A phenylalanine on a loop of the target sits in the middle of this binding site, touched by CDR1, CDR2, CDR3 and the framework of a nanobody. The target is ketohydroxyglutarate aldolase from Bacteroidota. All structures and binding effects here are computed rather than measured.

Target sequence: MKSIVITISETYLGSLRTVADELSQEGLMITNLFEFGVITGCAEDDVLEKLREHKEVLSLTEESQATIPPPDSPVQ

Starting nanobody: EVQLLESGGGLVQPGGSLRLSCAASGFTIYDYVMSWVRQAPGKGPEWVSGIIISFDLTYYARSVEGRFTISRDNSKNTLYLQMNSLRAEDTAVYYCAKEESLINPDSEEYRGHRGQGTLVTVSS

The predicted pose of the binder on its target:
């Protein structure tokens, strides 16, 4: 079970709740839903690959490695 | 009690730059999704940028992508918005906001907290 952030494609922001329901049916345990197209939650490893295959999913980021976040970008 | 205090606005010429600050108190910004929202006179609010600090993920509206940069200093509990290549269309009151989830609104919920804003005017 891994904590993840899913970014939803801009095209589907008008149906964000429907998209959230579809991903939940795949096995995503949703914790938060944000209007600008972000869903936070957790899922098992085998579910992560199914979630990445959805056309509505622009990106999926896992919390498996971040022990020290990148520095704030005073430099970009 | 959540408080957000925006600063750094002012008058700037087109093509200029400004850096906005948002000092947060009553909560730790690291644990939340934070955003910048702007409101031009007589218009509705427009989301500008967001950050998920714990994942270090940043998001931008298309109208500002490549020109604005959201950042933070966790030790100061402060959010920033660096605005470059400013245009007249960027003229607005800018607010920082602590975003609230759409799924788990408490009954006392609000969709987010924002400060009183800081005015940015881009005019030649």
């Amino acid at each position: 079970m891994k904590s993840i952030v899913i970014t939803i494609s801009e095209t589907y922001l008008g149906s964000l709740r429907t998209v959230a329901d579809e991903l939940s049916q795949e096995g995503l345990m949703i914790t938060n839903l944000f209007e600008f197209g972000v869903i936070t939650g957790c899922a098992e490893d085998d579910v992560l690959e199914k979630l990445r295959e959805h056309k509505e999913v622009l990106s999926l980021t896992e919390e498996s490695q971040a022990t020290i976040p990148p520095p704030d970008s005073p430099v970009q | 009690e959540v408080q957000l205090l925006e600063s750094g606005g002012g008058l700037v010429q087109p093509g200029g730059s400004l850096r906005l600050s948002c000092a947060a108190s009553g909560f730790t910004i690291y644990d939340y999704v934070m955003s910048w929202v702007r409101q031009a006179p007589g218009k509705g609010p427009e989301w500008v940028s967001g950050i998920i600090i714990s994942f270090d993920l940043t998001y931008y509206a298309r109208s500002v992508e490549g020109r604005f940069t959201i950042s933070r200093d966790n030790s100061k509990n402060t959010l920033y918005l660096q605005m470059n290549s400013l245009r007249a269309e960027d003229t607005a009151v800018y607010y920082c906001a602590k975003e609230e989830s759409l799924i788990n609104p408490d009954s006392e919920e609000y969709r987010g907290h924002r400060g009183q804003g800081t005015l940015v005017t881009v005019s030649s």

Numbering runs sequentially along each chain and follows no antibody scheme. The central phenylalanine is the target's Phe36, which forms an aromatic patch with Phe34. The binder's CDR2 lies across target strands carrying Val5, Thr7 and Val38, while its CDR3 follows the strand from Ile30 to Phe34. Each trial makes one edit to the parent sequence, meaning the best design so far.

## Trial 1: Glu99 to Val

The binder's Glu99, in CDR3, rests against the target's Phe34 and Phe36. In summary, the edit to Val is predicted to be neutral, and the parent sequence stays. Valine touches the same rings, which suggests that this contact uses the carbon atoms of glutamate more than its charge.

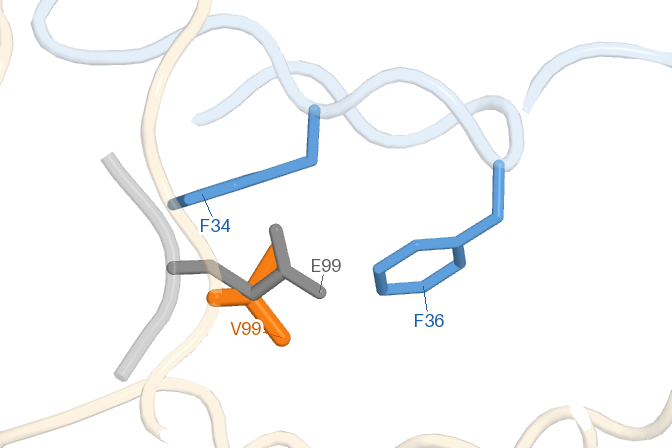
Glu99 to Val, with the old side chain in gray, the new one in orange, and the target's Phe34 and Phe36 in blue. Here and below, any dashes link polar atoms that lie close in one sampled model; some don't hold up in repeat predictions, and the text doesn't count them.

## Trial 2: Val33 to Ala

Val33, in the binder's CDR1, also meets the target's Phe34 and Phe36. The predicted consequence of trimming it to Ala is stronger binding, and the edit is carried forward. Alanine still touches both rings, while the binder's Ile52 gains contact with Phe34 and leaves the target's Val5. A smaller side chain may let the aromatic patch settle more comfortably against the binder.

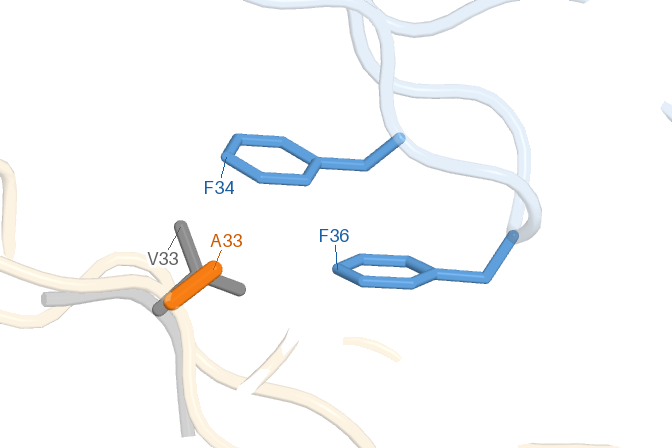
Val33 to Ala, beside the target's Phe34 and Phe36.

## Trial 3: Ile103 to Ala

Ile103, in CDR3, lies against the target's Ile30 and Leu33. Once it becomes Ala, the binder is expected to grip more loosely than the parent sequence does, so Ile stays. Alanine touches only the target's Asn32 and is probably too short to cover the hydrophobic pair.

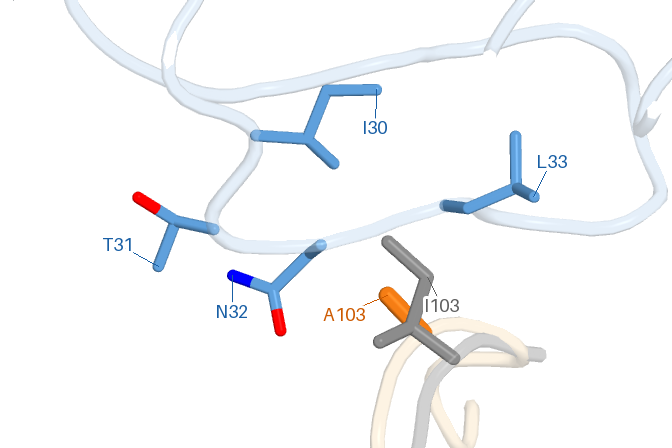
Ile103 to Ala, with the target strand from Ile30 to Leu33.

## Trial 4: Tyr59 to Leu

Tyr59, in CDR2, hydrogen-bonds to the target's Thr7 and presses against Thr7, Phe36 and Val38. The edit to Leu amounts to a predicted setback and is dropped. Leucine retains only Phe36, and contacts shift at the binder's Phe55 and Leu57. Hydrophobicity alone apparently cannot replace the reach of the ring and its hydroxyl.

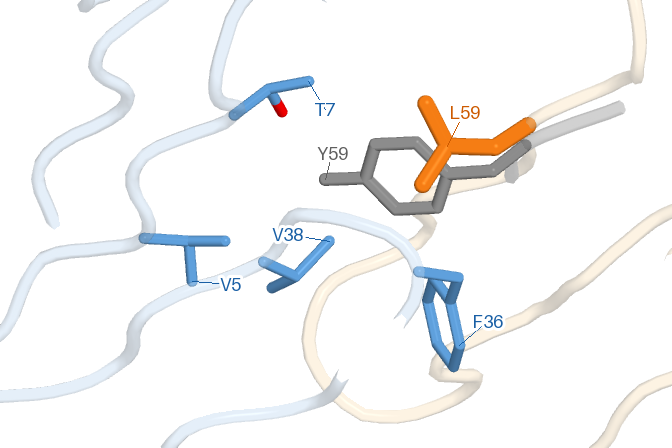
Tyr59 to Leu, among the target's Val5, Thr7, Phe36 and Val38.

## Trial 5: Tyr59 to Asn

The same tyrosine, spanning the target's Thr7, Phe36 and Val38, now becomes a small amide. The computed consequence is greatly weakened binding, and Tyr is retained. No reliable binding arrangement emerges, so there are no new contacts to read. Asparagine can form hydrogen bonds, but it is probably too short to reach Thr7 and too polar for the surrounding surface.

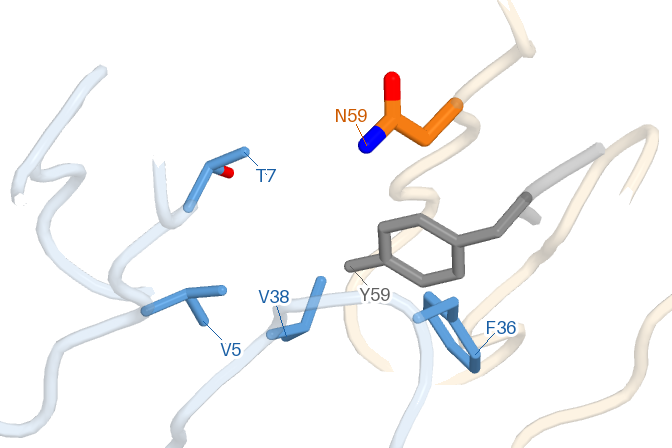
Tyr59 to Asn, with the target's Val5, Thr7, Phe36 and Val38.

## Trial 6: Phe55 to Asn

Phe55, in CDR2, covers the target's Ser3, Ile4, Val5 and Glu63. With Asn in its place, the binder is predicted to hold far more loosely than the parent sequence, and the edit is discarded. The variant cannot be placed on the target with confidence. A likely reason is that a small polar group cannot replace a broad ring lying across the strands.

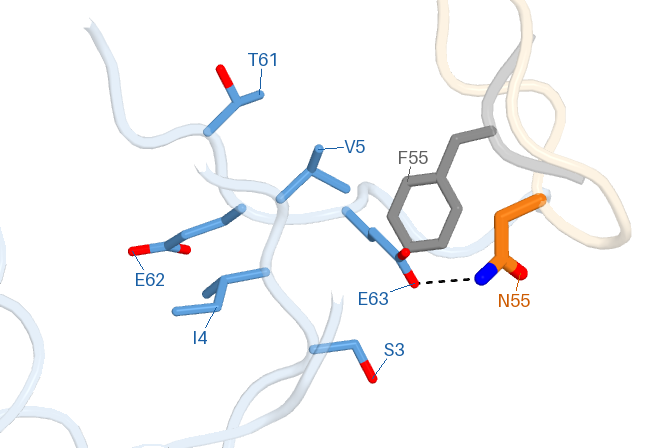
Phe55 to Asn, near the target's Ser3 to Val5 and Thr61 to Glu63.

## Trial 7: Ser101 to Arg

Ser101, in CDR3, touches the target's Asn32 and hydrogen-bonds to the backbone of its Leu33. The prediction for Arg is a large setback, so Ser stays. The modelled complex is too uncertain to interpret. Serine's bond implies a close approach to the target backbone, which probably leaves little room for a long, charged side chain.

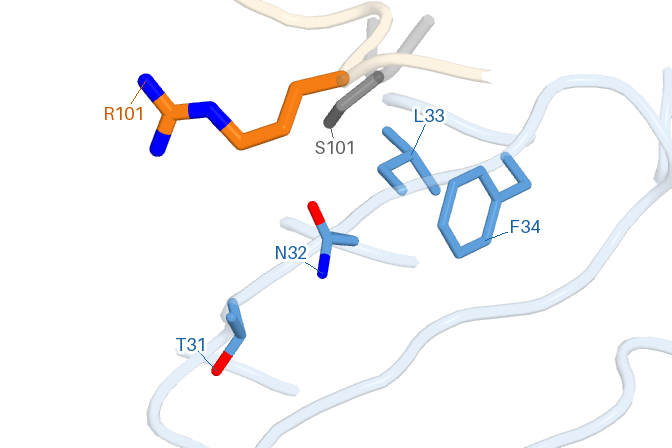
Ser101 to Arg, alongside the target strand from Thr31 to Phe34.

## Trial 8: Glu100 to Gln

Glu100, in CDR3, only grazes the target's Leu33 and Phe34. Changing it to Gln results in stronger predicted binding, and Gln100 joins the parent sequence. Its own contacts remain marginal, but the neighbouring Ser101 gains a hydrogen bond to the target's Asn32. The benefit may be indirect, with removal of the charge helping the loop to sit against the strand.

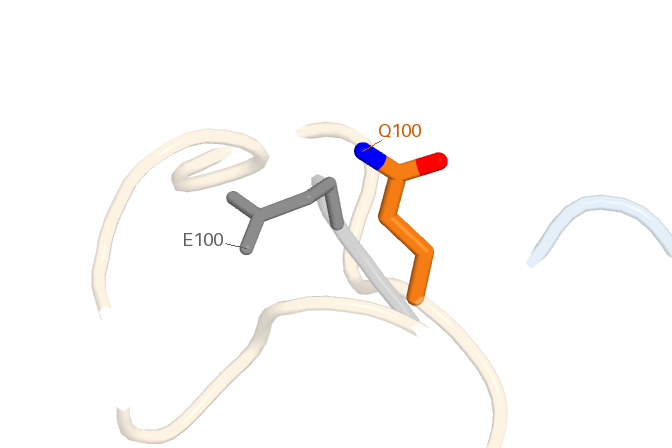
Glu100 to Gln, with no target residue near enough to be drawn.

## Trial 9: Glu99 to Val

Glu99 still leans on the target's Phe34 and Phe36, but the parent sequence now carries Ala33 and Gln100. Once Val is introduced, the binder is expected to grip about as tightly as before, and Glu is kept. Valine meets both rings, and the binder's Ser101 picks up a contact with Phe34. An added contact, then, need not improve a design.

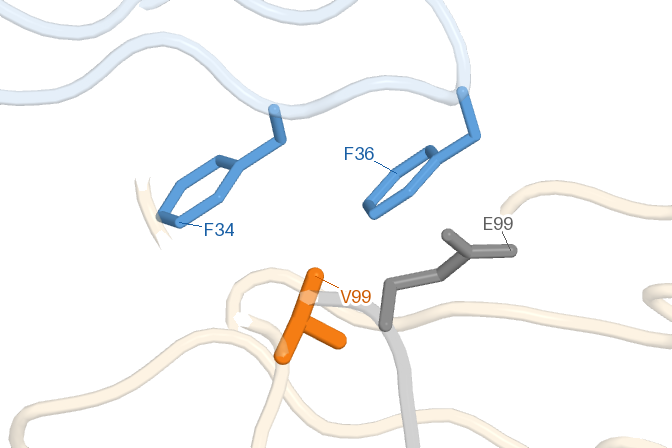
Glu99 to Val, next to the target's Phe34 and Phe36.

## Trial 10: Ser101 to Ile

The binder's Ser101 now hydrogen-bonds to the target's Asn32 as well as to the Leu33 backbone. In summary, Ile is a major predicted setback and is not adopted. No dependable placement is found for this variant. Isoleucine has no hydroxyl to make those bonds, and its branched bulk may crowd the strand.

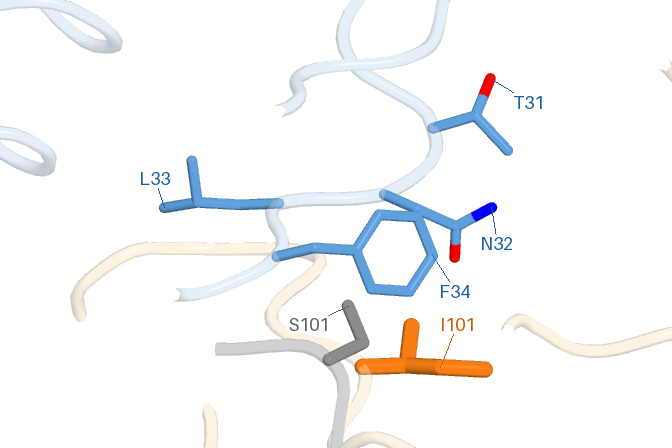
Ser101 to Ile, with the target's Thr31, Asn32, Leu33 and Phe34.

## Trial 11: Tyr59 to His

This edit puts a different polar ring where the binder's Tyr59 bonds to the target's Thr7 and covers Phe36 and Val38. The consequence is much weaker predicted binding, and the parent sequence stands. How the variant would sit is unresolved. Taken with Leu and Asn, histidine suggests that the site needs both a large hydrophobic ring and a hydrogen-bonding group at tyrosine's distance.

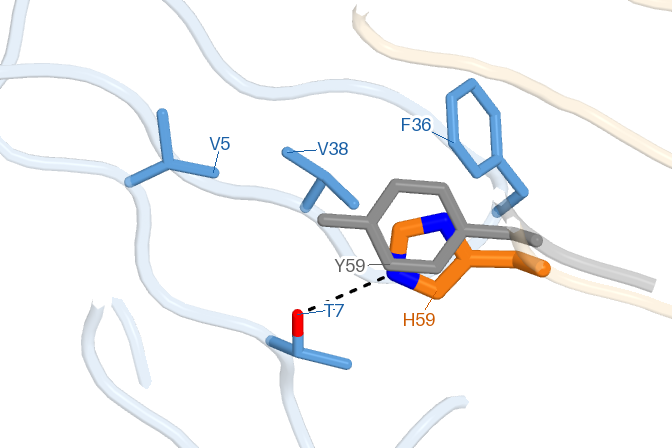
Tyr59 to His, beside the target's Val5, Thr7, Phe36 and Val38.

## Trial 12: Ala33 to Arg

The binder's Ala33 sits against the target's Phe34 and Phe36. Once it becomes Arg, the computed grip is far looser than that of the parent sequence, so Ala remains. The prediction yields no trustworthy complex. Since alanine is favored even over valine, space here is probably tight, and arginine would force both bulk and charge against the rings.

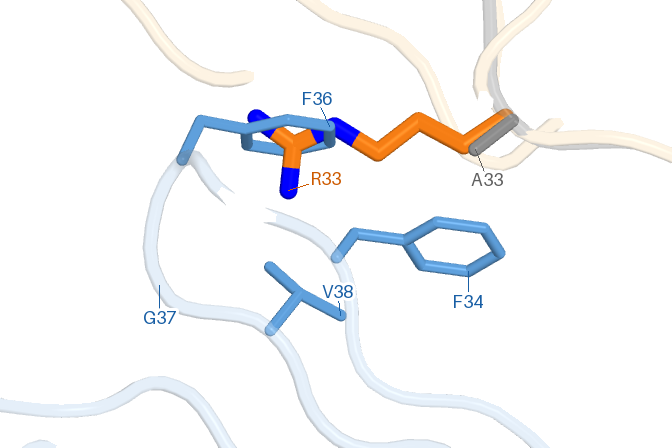
Ala33 to Arg, laid onto the parent sequence's pose, with the target's Phe34, Phe36, Gly37 and Val38.

## Trial 13: Phe55 to Ile

The binder's Phe55, lying over the target's Ser3, Ile4, Val5 and Glu63, is exchanged for an aliphatic side chain. The predicted verdict is a severe setback, and Phe is kept. The variant's position on the target is uncertain. Because nonpolar Ile fares poorly just as polar Asn does, the ring's size and flatness seem to matter.

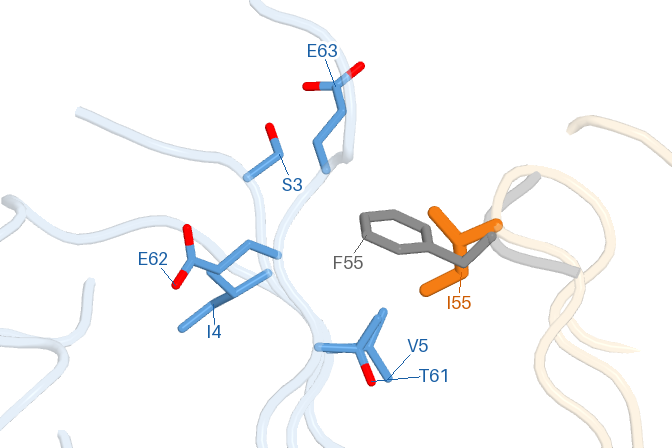
Phe55 to Ile, overlaid on the parent sequence's pose, with the target's Ser3 to Val5 and Thr61 to Glu63.

## Trial 14: Tyr110 to Asn

Tyr110, in CDR3, rests on the target's Asn32. The modelled consequence of the edit to Asn is strengthened binding, and it enters the parent sequence. The new residue hardly reaches Asn32, but in CDR2, Ile52 regains the target's Val5 and Phe55 adds its Thr61. Removing the ring may let the binder seat slightly differently, though the local contacts do not explain the gain.

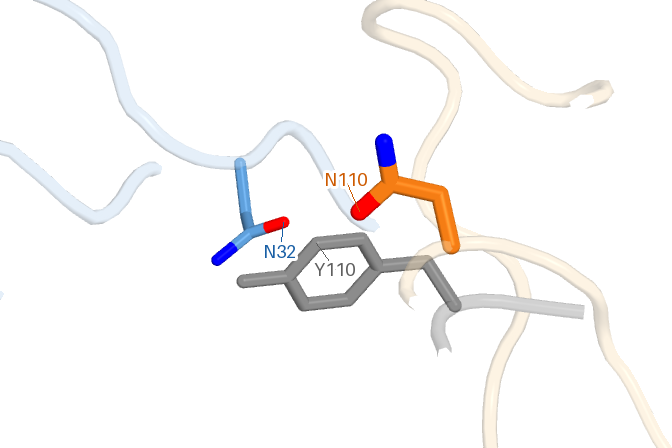
Tyr110 to Asn, near the target's Asn32.

## Trial 15: Asp56 to Leu

Asp56, in CDR2, merely brushes the target's Ser73. With Leu there, the binder is predicted to grip far more loosely than the parent sequence, and Asp stays. Leucine makes only a glancing contact with the target's Pro69, so the contacts do not account for so large a loss. Aspartate may help shape the turn that presents the binder's Phe55 and Leu57.

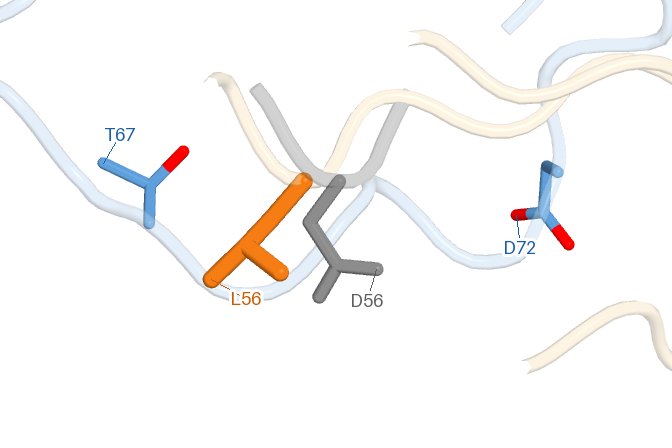
Asp56 to Leu, with the target's Thr67 and Asp72.

## Trial 16: Ser101 to Met

Flexible methionine replaces the binder's Ser101, which bonds to the target's Asn32 and Leu33 backbone. Overall this is a large computed setback, and the edit is dropped. Methionine touches the target's Asn32 and Phe34 without making those hydrogen bonds. In CDR2, Ile52 trades the target's Val5 for Phe36, and Phe55 loses Thr61 and Glu62. As with Arg and Ile, the likely problem is a larger group where a small hydroxyl fits.

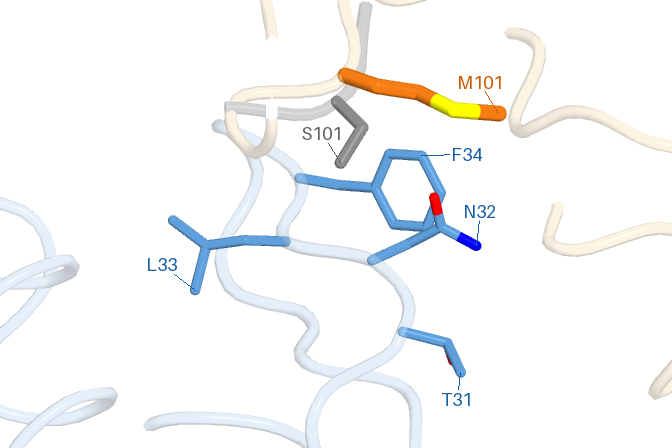
Ser101 to Met, against the target strand from Thr31 to Phe34.

## Trial 17: Thr58 to Ile

Thr58, in CDR2, has only faint contact with the target's Val75. The edit to Ile leads to weaker predicted binding and is not kept. Isoleucine makes no consistent contact with the target. The interface offers little explanation, although threonine's hydroxyl may suit the binder's own structure or its exposure to water.

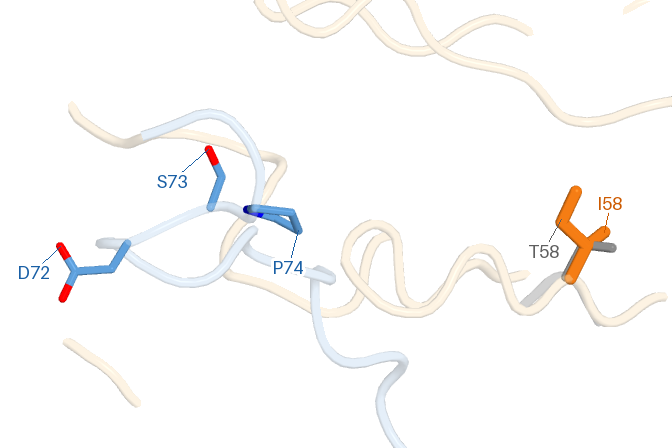
Thr58 to Ile, near the target's Asp72, Ser73 and Pro74.

## Trial 18: Gln100 to Ala

The binder's Gln100 skims the target's Leu33 and Phe34. Once it is cut back to Ala, the expected grip is about as tight as that of the parent sequence, which keeps Gln. Alanine makes the same marginal contacts. This suggests that the earlier gain here comes from losing glutamate rather than from acquiring an amide.

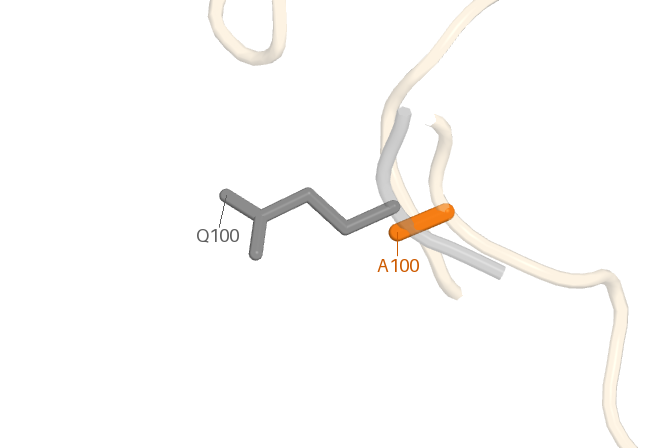
Gln100 to Ala, with no target residue close enough to appear.

## What the target wants

The best design carries Val33 to Ala, Glu100 to Gln and Tyr110 to Asn. It is predicted to bind far better than the starting nanobody, and its interface is modelled with confidence.

Final sequence: EVQLLESGGGLVQPGGSLRLSCAASGFTIYDYAMSWVRQAPGKGPEWVSGIIISFDLTYYARSVEGRFTISRDNSKNTLYLQMNSLRAEDTAVYYCAKEQSLINPDSEENRGHRGQGTLVTVSS

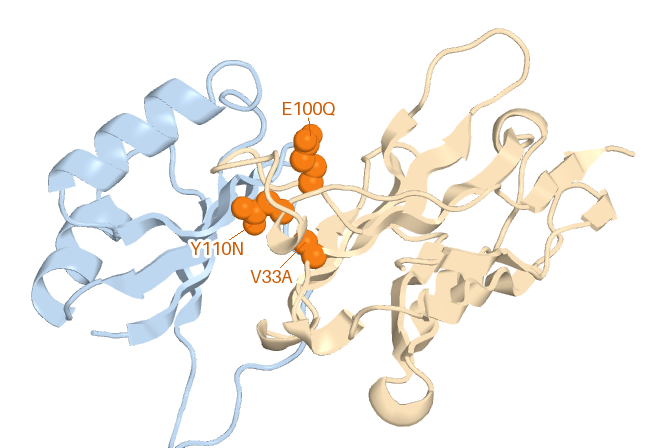
The whole final complex, with the target in pale blue, the binder in pale orange, and side chains that differ from the start as orange spheres.

At the target's Phe34 and Phe36, the predictions favor a small residue at binder position 33, with Ala ahead of Val and far ahead of Arg. Position 99 accepts either Glu or Val. In the binder's framework, Trp47 also touches Phe36 and Arg62 forms a salt bridge with the target's Glu10, though neither is tested by an edit.

Across the target's strands, the predictions favor large aromatic residues in CDR2. Phe55 covers the target surface around Val5, and Tyr59 covers Phe36 and Val38 while bonding to Thr7. The binder's Ile52 and Leu57 complete this hydrophobic face.

In CDR3, they favor the small hydroxyl of Ser101 against the target's Asn32 and Leu33 backbone, and the hydrophobic reach of Ile103 toward its Ile30 and Leu33. Between them, the backbone of the binder's Leu102 hydrogen-bonds to the target's Arg17 and Leu33. At the rim, an uncharged Gln or Ala is preferred at binder position 100, and Asn over Tyr at 110.

The predictions argue against adding bulk at binder positions 33 and 101, shrinking the side chains at 55, 59 and 103, and swapping Asp56 or Thr58 for hydrophobic residues, even though those two scarcely meet the target.